Researcher: The target is a bacterial IS200/IS605 family transposase, possibly just one domain: MENANKSSSNAVYNIKLHIVLVTKYRRETLTPELLDYLKEAFADCLAAWRCNLVEFGGEPDHVHLLVDIHPALDISVLINNLKTASARRARNRFTEHIAAFYKKPQFWHRAYFVGSVGGVTLETVRAYVDAQGTEEHARKTVAKANGSGSPITRPPA

The starting design is an 84-residue minibinder: MEKKPVRVEIRPVKNEDGKQLYLAFFENEDPGQFAASDDLEELIEALAEKFPGRKLEILLFENGKTVLFVGKSKDFFRFFRKFR

Modelled complex:
Amino acid sequence: MENANKSSSNAVYNIKLHIVLVTKYRRETLTPELLDYLKEAFADCLAAWRCNLVEFGGEPDHVHLLVDIHPALDISVLINNLKTASARRARNRFTEHIAAFYKKPQFWHRAYFVGSVGGVTLETVRAYVDAQGTEEHARKTVAKANGSGSPITRPPA
Amino acid sequence: MEKKPVRVEIRPVKNEDGKQLYLAFFENEDPGQFAASDDLEELIEALAEKFPGRKLEILLFENGKTVLFVGKSKDFFRFFRKFR
């Protein structure tokens, strides 16, 4: 187990993420029993990645996770695993309930939302994207569709 | 006066598994957050649901090009289909 009191320049590193997962088509699939089970499934999956589920909450059509992760972890790979593992476990445990909502092996929306406490994660993600984009991110083609659909040219900011 | 559009920058990226995603960064609403999807249309749908009734100002980077769209999310789908 890592020693959480170590310091670099006497700073302790800790990254927390808010993750929001939405049910496919925003169907109100998530009963209290299913939410309790999903909490356990997420906690188990995160532990296998040496991460922690700090907080969990849910509504009938979405869940909020507060997770504690290592800084080097690829967030999208982690979240894809969380979605896949939880959906599979949920279908196995609540087969008939979920079949009433989805005929295909669907459960989570493809899109998800991520926030970080303090913003450090966002800056790292943006830097990674910029490195992949090299000079292309500075080029532009501008199209305006303010109800009219007419494009306009706009220089980069 | 209407509220200002929700300003969103959308960029393609490949993750460590080599899969392409679209990341949406928010400038004026929830600036410490991002959204992600492997499908651009589902990403825009999620943004529309997150900010109901709001216009979106979307700066999309794709294939060495930059596209600016301002409008409601339903108009983006019409615009995007025509643009492609």
């Amino acid at each position: 187990m890592e020693n959480a009191n170590k310091s670099s320049s006497n700073a302790v590193y800790n990254i927390k993420l808010h993750i929001v997962l939405v049910t496919k088509y925003r169907r109100e699939t998530l009963t209290p029993e299913l939410l309790d089970y999903l909490k356990e499934a997420f906690a188990d999956c995160l532990a296998a990645w040496r991460c922690n589920l700090v907080e969990f909450g849910g509504e009938p059509d979405h869940v909020h996770l507060l997770v504690d992760i290592h800084p080097a972890l690829d967030i999208s790979v982690l979240i894809n695993n969380l979605k896949t593992a939880s959906a599979r476990r949920a279908r196995n445990r609540f087969t008939e309930h979920i079949a009433a909502f989805y005929k295909k092996p669907q459960f989570w929306h493809r899109a998800y939302f991520v926030g970080s406490v303090g913003g450090v994660t966002l800056e790292t993600v943006r830097a990674y994207v910029d490195a992949q984009g090299t000079e292309e991110h500075a080029r532009k083609t501008v199209a305006k569709a303010n109800g009219s659909g007419s494009p306009i040219t706009r220089p980069p900011a | 006066m209407e509220k200002k559009p929700v300003r969103v920058e959308i960029r393609p990226v490949k993750n460590e598994d080599g899969k392409q995603l679209y990341l949406a960064f928010f400038e004026n609403e929830d600036p410490g957050q991002f959204a992600a999807s492997d499908d651009l249309e589902e990403l825009i749908e999620a943004l529309a649901e997150k900010f109901p009734g709001r216009k979106l100002e979307i700066l999309l980077f794709e294939n060495g090009k930059t596209v600016l769209f301002v409008g409601k999310s339903k108009d983006f789908f019409r615009f995007f289909r025509k643009f492609r």

How does it sit?

Modeller: Every structure and binding outcome here is computed, not measured. Binder strand 3 pairs with a target strand, F34 and A36 making backbone hydrogen bonds to target V114 and Y112. Strands 1 and 2 cover the target helix around V125 and V129 and reach target S76. Acidic binder residues meet target K24, R26 and R110.

Researcher: Take D39E with E42R. Loop residue D39 and helix 1's E42 both touch target R110, and E42 forms a salt bridge with target K24. Is this mutant predicted to hold more firmly than the start?

Modeller: No, far less firmly, with no reliable pose. Arginine probably clashes with that positive patch, though D39E may contribute. The start remains the working design.

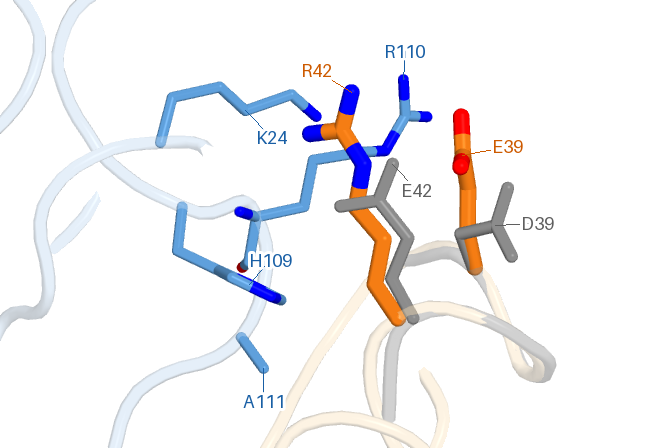
E42R and D39E overlaid on the earlier pose near target K24 and R110, with old side chains gray, new ones orange and target residues blue. These views use one predicted model apiece and draw its polar contacts as dashes; the description keeps to bonds found in a majority of the models.

Researcher: Next, F34M with A46V. F34 lies against target V114, L122 and V125, and helix 1's A46 against target F113. True or false: predicted binding stays about equal?

Modeller: False; it is much worse, and the docking is uncertain. Flexible methionine may fill the hydrophobic patch poorly, or valine may crowd F113.

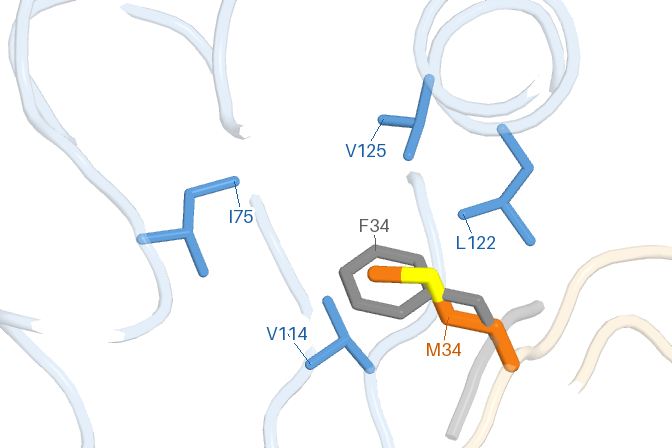
F34M beside target V114, L122 and V125.

Researcher: L68I and F69L alter strand 5 residues with no lasting target contact. Which ranks higher, mutant or working design?

Modeller: The working design is predicted to bind more strongly. Neither replacement settles against the target, so contacts don't explain it.

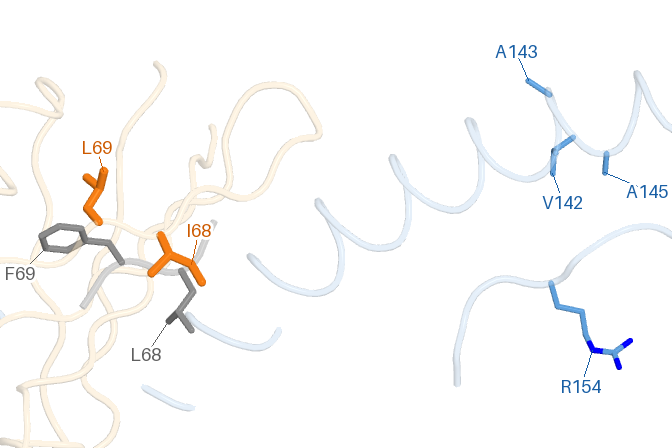
L68I and F69L near target V142, A143 and R154.

Researcher: Now E16S with F34Y. Loop residue E16 makes a backbone hydrogen bond to target D74, bringing two negative charges together; F34 covers the hydrophobic patch. Is the computed effect positive, negative or null?

Modeller: Positive, so this becomes the working design. S16 removes the like charge and adds a hydrogen bond to D74, while Y34 keeps phenylalanine's contacts. Relieved repulsion is a plausible cause, but the mutations aren't separated.

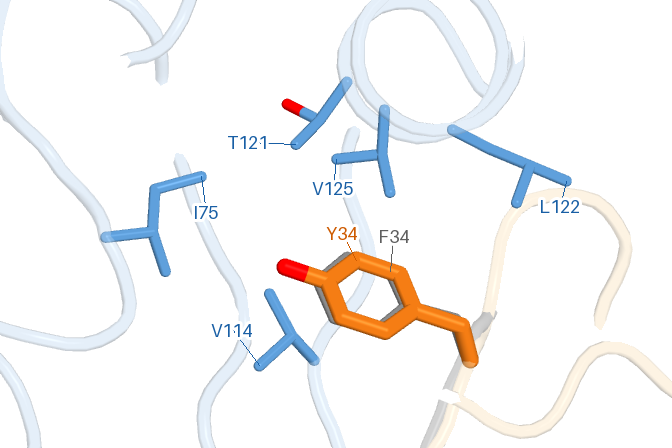
F34Y beside target V114, L122 and V125.

Researcher: I'm considering D17L with F25L. Loop residue D17 touches target V77; F25, on strand 2, covers target L122, V125, R126 and V129. Better or worse?

Modeller: Neither; predicted binding is about the same. L17 still touches V77, while L25 only grazes R126 in a shifted pose. The ring at 25 seems dispensable, unless L17 compensates.

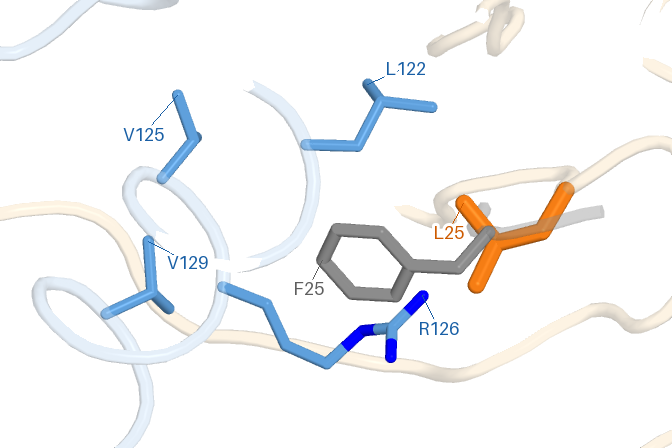
F25L near target L122, V125, R126 and V129.

Researcher: Does E9T with S16Y hurt? Strand 1's E9 has a salt bridge to target R126, and S16 hydrogen-bonds to target D74.

Modeller: Yes, predicted binding suffers badly. T9 hardly reaches R126, although binder E27 takes up that bridge. Y16 keeps the backbone bond to D74 but loses the extra one, and some contacts with target F113 and R26 disappear. Tyrosine may be too bulky here.

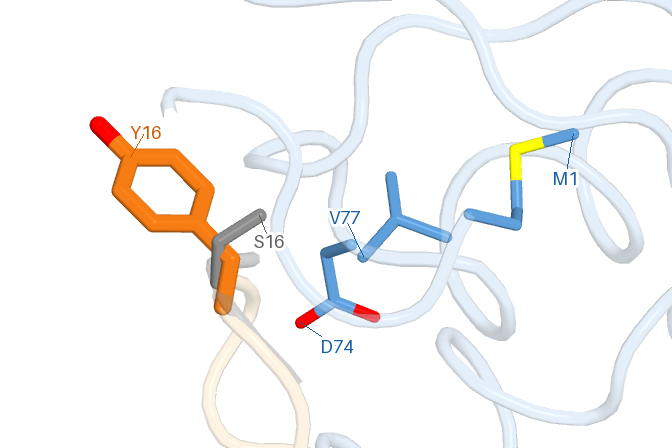
S16Y near target D74 and V77.

Researcher: Would E42H with F69R hold more firmly? E42 meets target K24, H109 and R110; F69 has no regular partner.

Modeller: No, just as firmly in the prediction. The pose shifts, H42 hydrogen-bonds to K24 and still touches H109 and R110, and R69 stays unengaged. Position 42 apparently needn't be acidic.

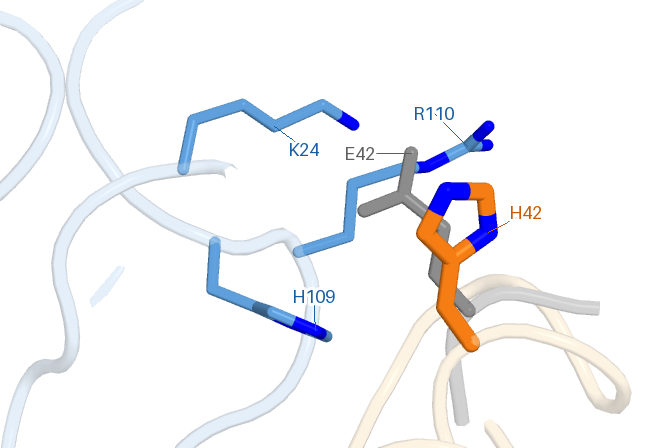
E42H beside target K24, H109 and R110.

Researcher: Consider R11L, N15Y and F79M. On strand 1, R11 touches target V129, and N15 hydrogen-bonds to target S76 beside V77. Helix 2's F79 touches target T153. Is it true that binding should be unchanged?

Modeller: False; it is predicted to be far worse, with no trustworthy pose. Tyrosine might not fit asparagine's polar niche, but any of the three could be responsible.

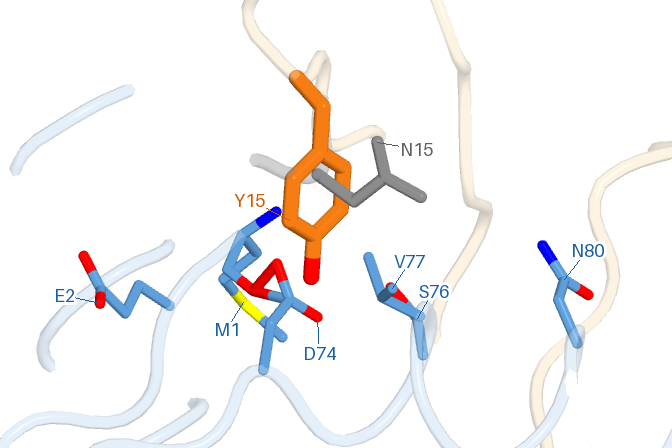
N15Y overlaid on the earlier pose near target D74, S76 and V77.

Researcher: Rank D17S with L47M against the working design. D17 touches target V77, and helix 1's L47 brushes target F113.

Modeller: They look equivalent in the model. Neither new residue keeps steady contact, but the pose moves and binder T66 gains a backbone bond to target T141, perhaps compensating.

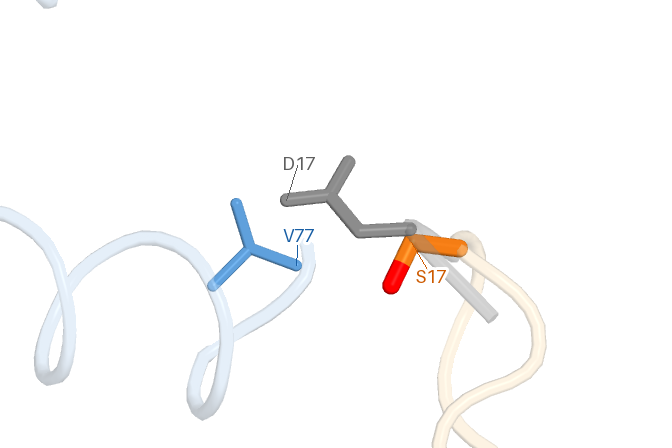
D17S near target V77.

Researcher: What is the effect of R11M with E49D? R11 rests on target V129, and helix 1's E49 forms a salt bridge with target R26.

Modeller: Strongly negative, as computed. M11 retains V129, but D49 scarcely meets R26, probably being too short. The binder also shifts, losing contacts with target R126 and F113, and either mutation could drive that.

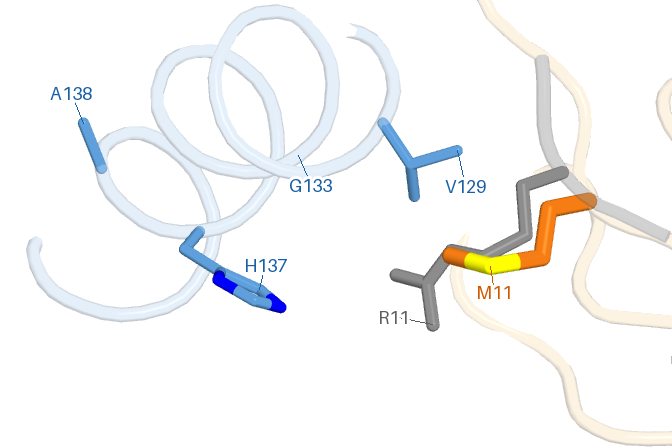
R11M near target V129, G133 and A138.

Researcher: On strand 2, L21 touches target S76, and L23 skims target V125 and V129. Does L21Y with L23I bind better or worse?

Modeller: Better; predicted binding improves, making this the working design. Both keep the same partners, but the pose adjusts and binder E27 gains a salt bridge to target R126. The larger ring may seat the strand better, though I23 could matter too.

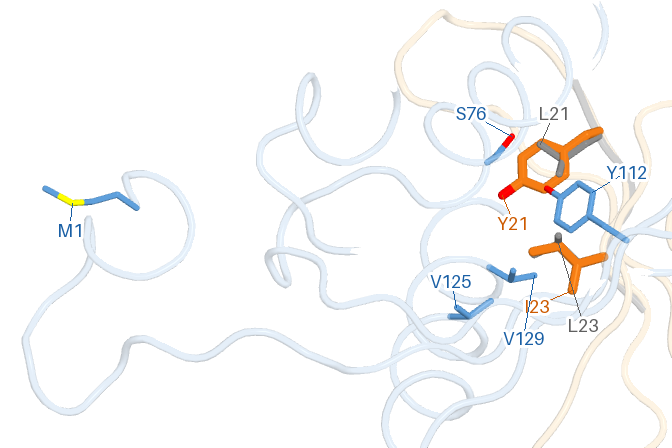
L21Y and L23I near target S76, V125 and V129.

Researcher: Before I order Y21T with E27W, does it hurt? Y21 rests on target S76, and loop residue E27 pairs with target R126.

Modeller: Yes, severely in the prediction. T21 still touches S76, but binder N15 loses its hydrogen bond there, and W27 only brushes R126. A smaller residue at 21 or bulk at 27 may unsettle the fit.

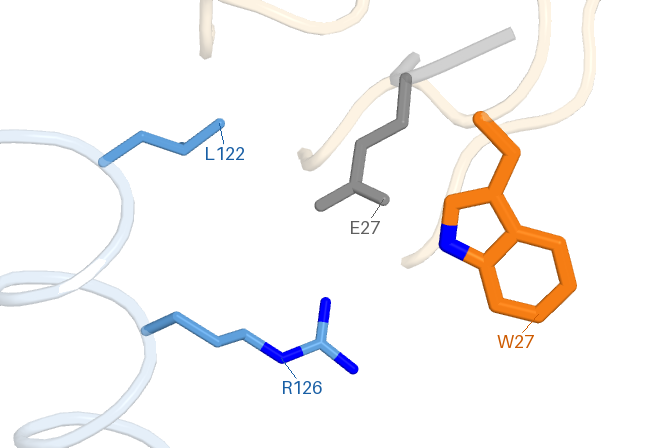
E27W near target L122 and R126.

Researcher: Is the grip firmer with S37F and D38W? S37 ends strand 3 against target A111, and D38 has a salt bridge to target R110.

Modeller: No, it is predicted to be far weaker, without a dependable pose. Two large rings probably crowd the strand pairing, and tryptophan cannot replace the charge.

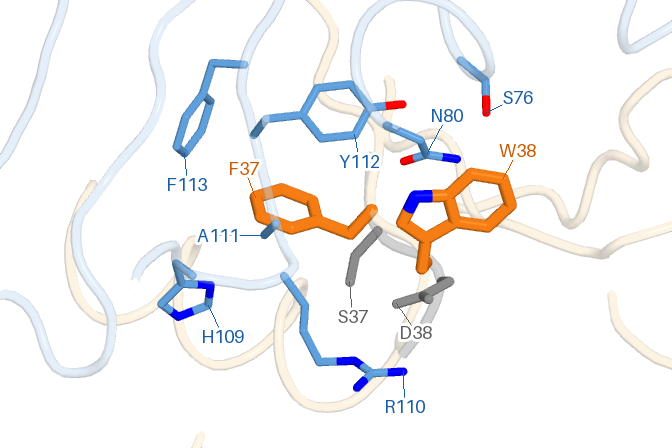
S37F and D38W overlaid on the earlier pose near target R110, A111 and Y112.

Researcher: Next come V13A, E27P and E49H. Strand 1's V13 touches target V129, E27 pairs with target R126, and E49 lies against target R26. True or false: they leave binding about equal?

Modeller: False; the mutant is predicted to bind better and becomes the working design. H49 hydrogen-bonds to R26, A13 grazes target Q132, and P27 gives up the salt bridge, which was evidently not essential. Proline may stiffen the loop, but no mutation can be singled out.

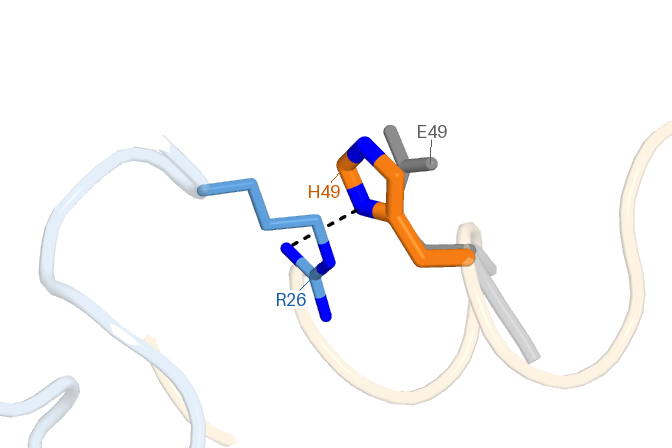
E49H beside target R26, with the old binder overlaid on the new pose.

Researcher: Which is stronger, the working design or P12G with E42Q? Strand 1's P12 brushes target Q132, and E42 meets target K24, H109 and R110.

Modeller: Neither, by prediction. G12 skims target V129; Q42 loses the K24 bridge but stays against H109 and R110. In the shifted pose, binder K14 makes backbone bonds to target Y128 and Q132, possibly offsetting the loss.

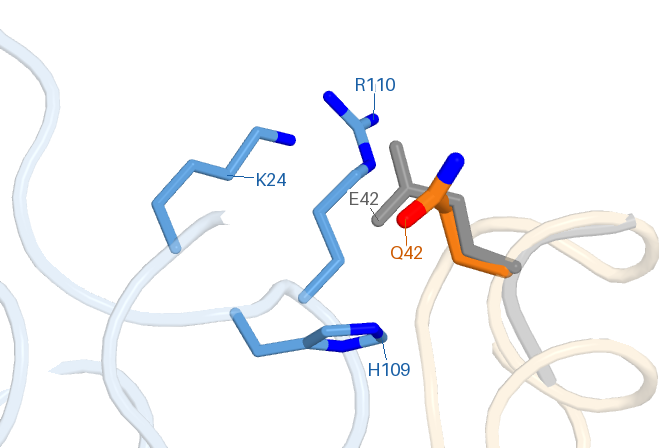
E42Q near target K24, H109 and R110, with the old binder overlaid on the new pose.

Researcher: F25 now touches target V125 and R126, and strand 4's F61 touches target A138. What is the net effect of F25Y with F61M?

Modeller: Null, as modelled. The pose shifts, Y25 trades V125 for a hydrogen bond to target D130, and M61 leaves A138. Gains and losses seem to cancel.

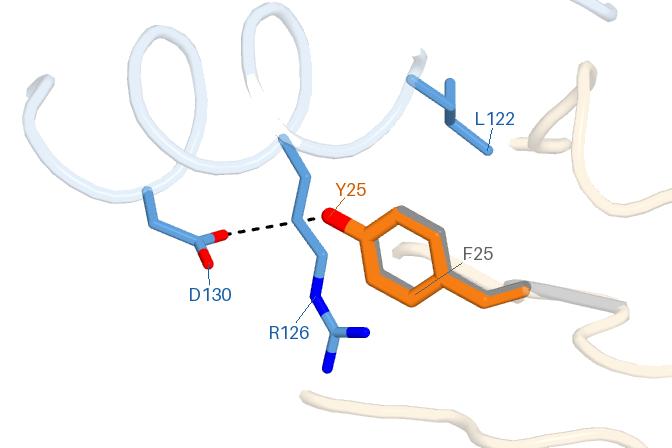
F25Y near target R126 and D130, with the old binder overlaid on the new pose.

Researcher: Are E9Q, Y34H and A46I together better or worse? E9 now barely reaches target R126, Y34 lies on target V114 and L122, and A46 sits loosely near target F113.

Modeller: Worse; predicted binding drops. The binder shifts, Q9 hydrogen-bonds to target E135, and I46 presses on target H109, A111 and F113. However, H34 loses L122, and binder S16 loses a bond to target D74. Histidine may be too small and polar for the hydrophobic patch.

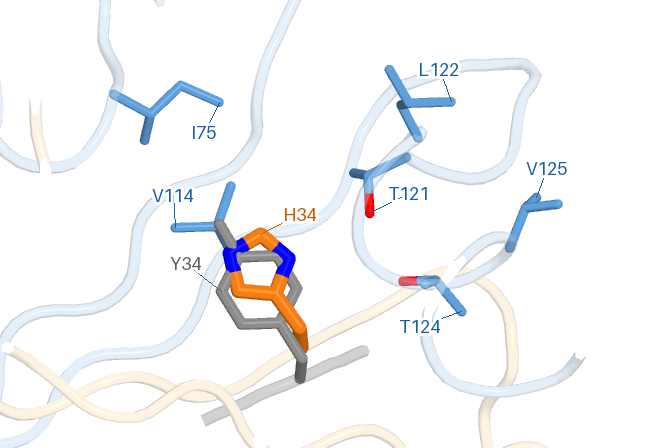
Y34H near target V114, L122 and V125.

Researcher: Does Y21S with V67I hurt? Y21 touches target S76, and strand 5's V67 touches target T153.

Modeller: Yes, predicted binding falls sharply. S21 lets go of S76, binder N15 loses packing there, and I67 only grazes target T141. Both mutants with a small residue at 21 fare badly, suggesting that size matters, though each carries another mutation.

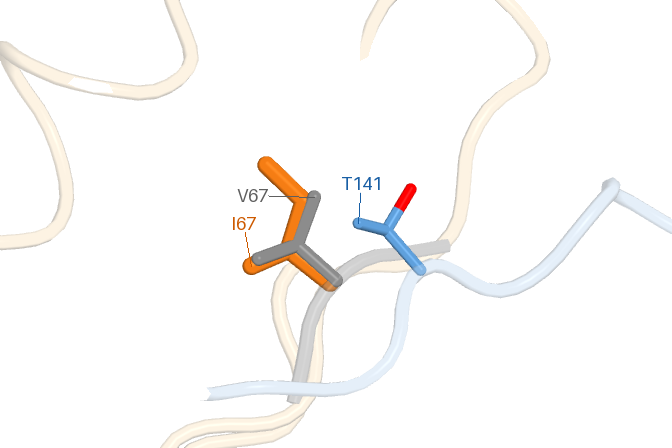
V67I near target T141, with the old binder overlaid on the new pose.

Researcher: Which design is best overall?

Modeller: The one carrying V13A, E16S, L21Y, L23I, E27P, F34Y and E49H, predicted to bind far better than the start, with a confidently modelled interface: MEKKPVRVEIRPAKNSDGKQYYIAFFPNEDPGQYAASDDLEELIEALAHKFPGRKLEILLFENGKTVLFVGKSKDFFRFFRKFR

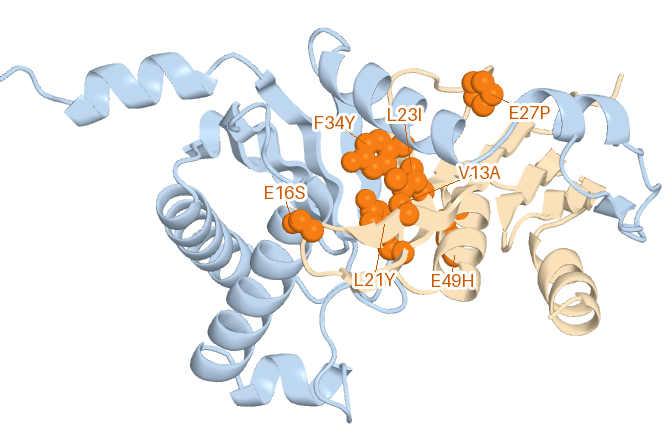
The final complex, with the target pale blue, the binder pale orange and side chains that differ from the start as orange spheres.

Researcher: What does this target want from a binder?

Modeller: The predictions favor keeping binder positions 34 and 36 paired with the backbone of target V114 and Y112, with phenylalanine or tyrosine at 34 covering V114 and L122. Around target D74 and S76, they favor serine at 16, asparagine at 15 and a large side chain at 21. Facing the target's positive patch, they favor aspartate at 38 for R110, glutamate, glutamine or histidine at 42, and histidine or glutamate at 49 to reach R26. Arginine at 11, pairing with target D130, seems worth keeping, while 17 and 25 look tolerant.

They argue against arginine at 42, large rings at 16, 37 and 38, methionine or histidine at 34, and short side chains at 21 and 49. Every mutant combines mutations, so each of these preferences is an inference.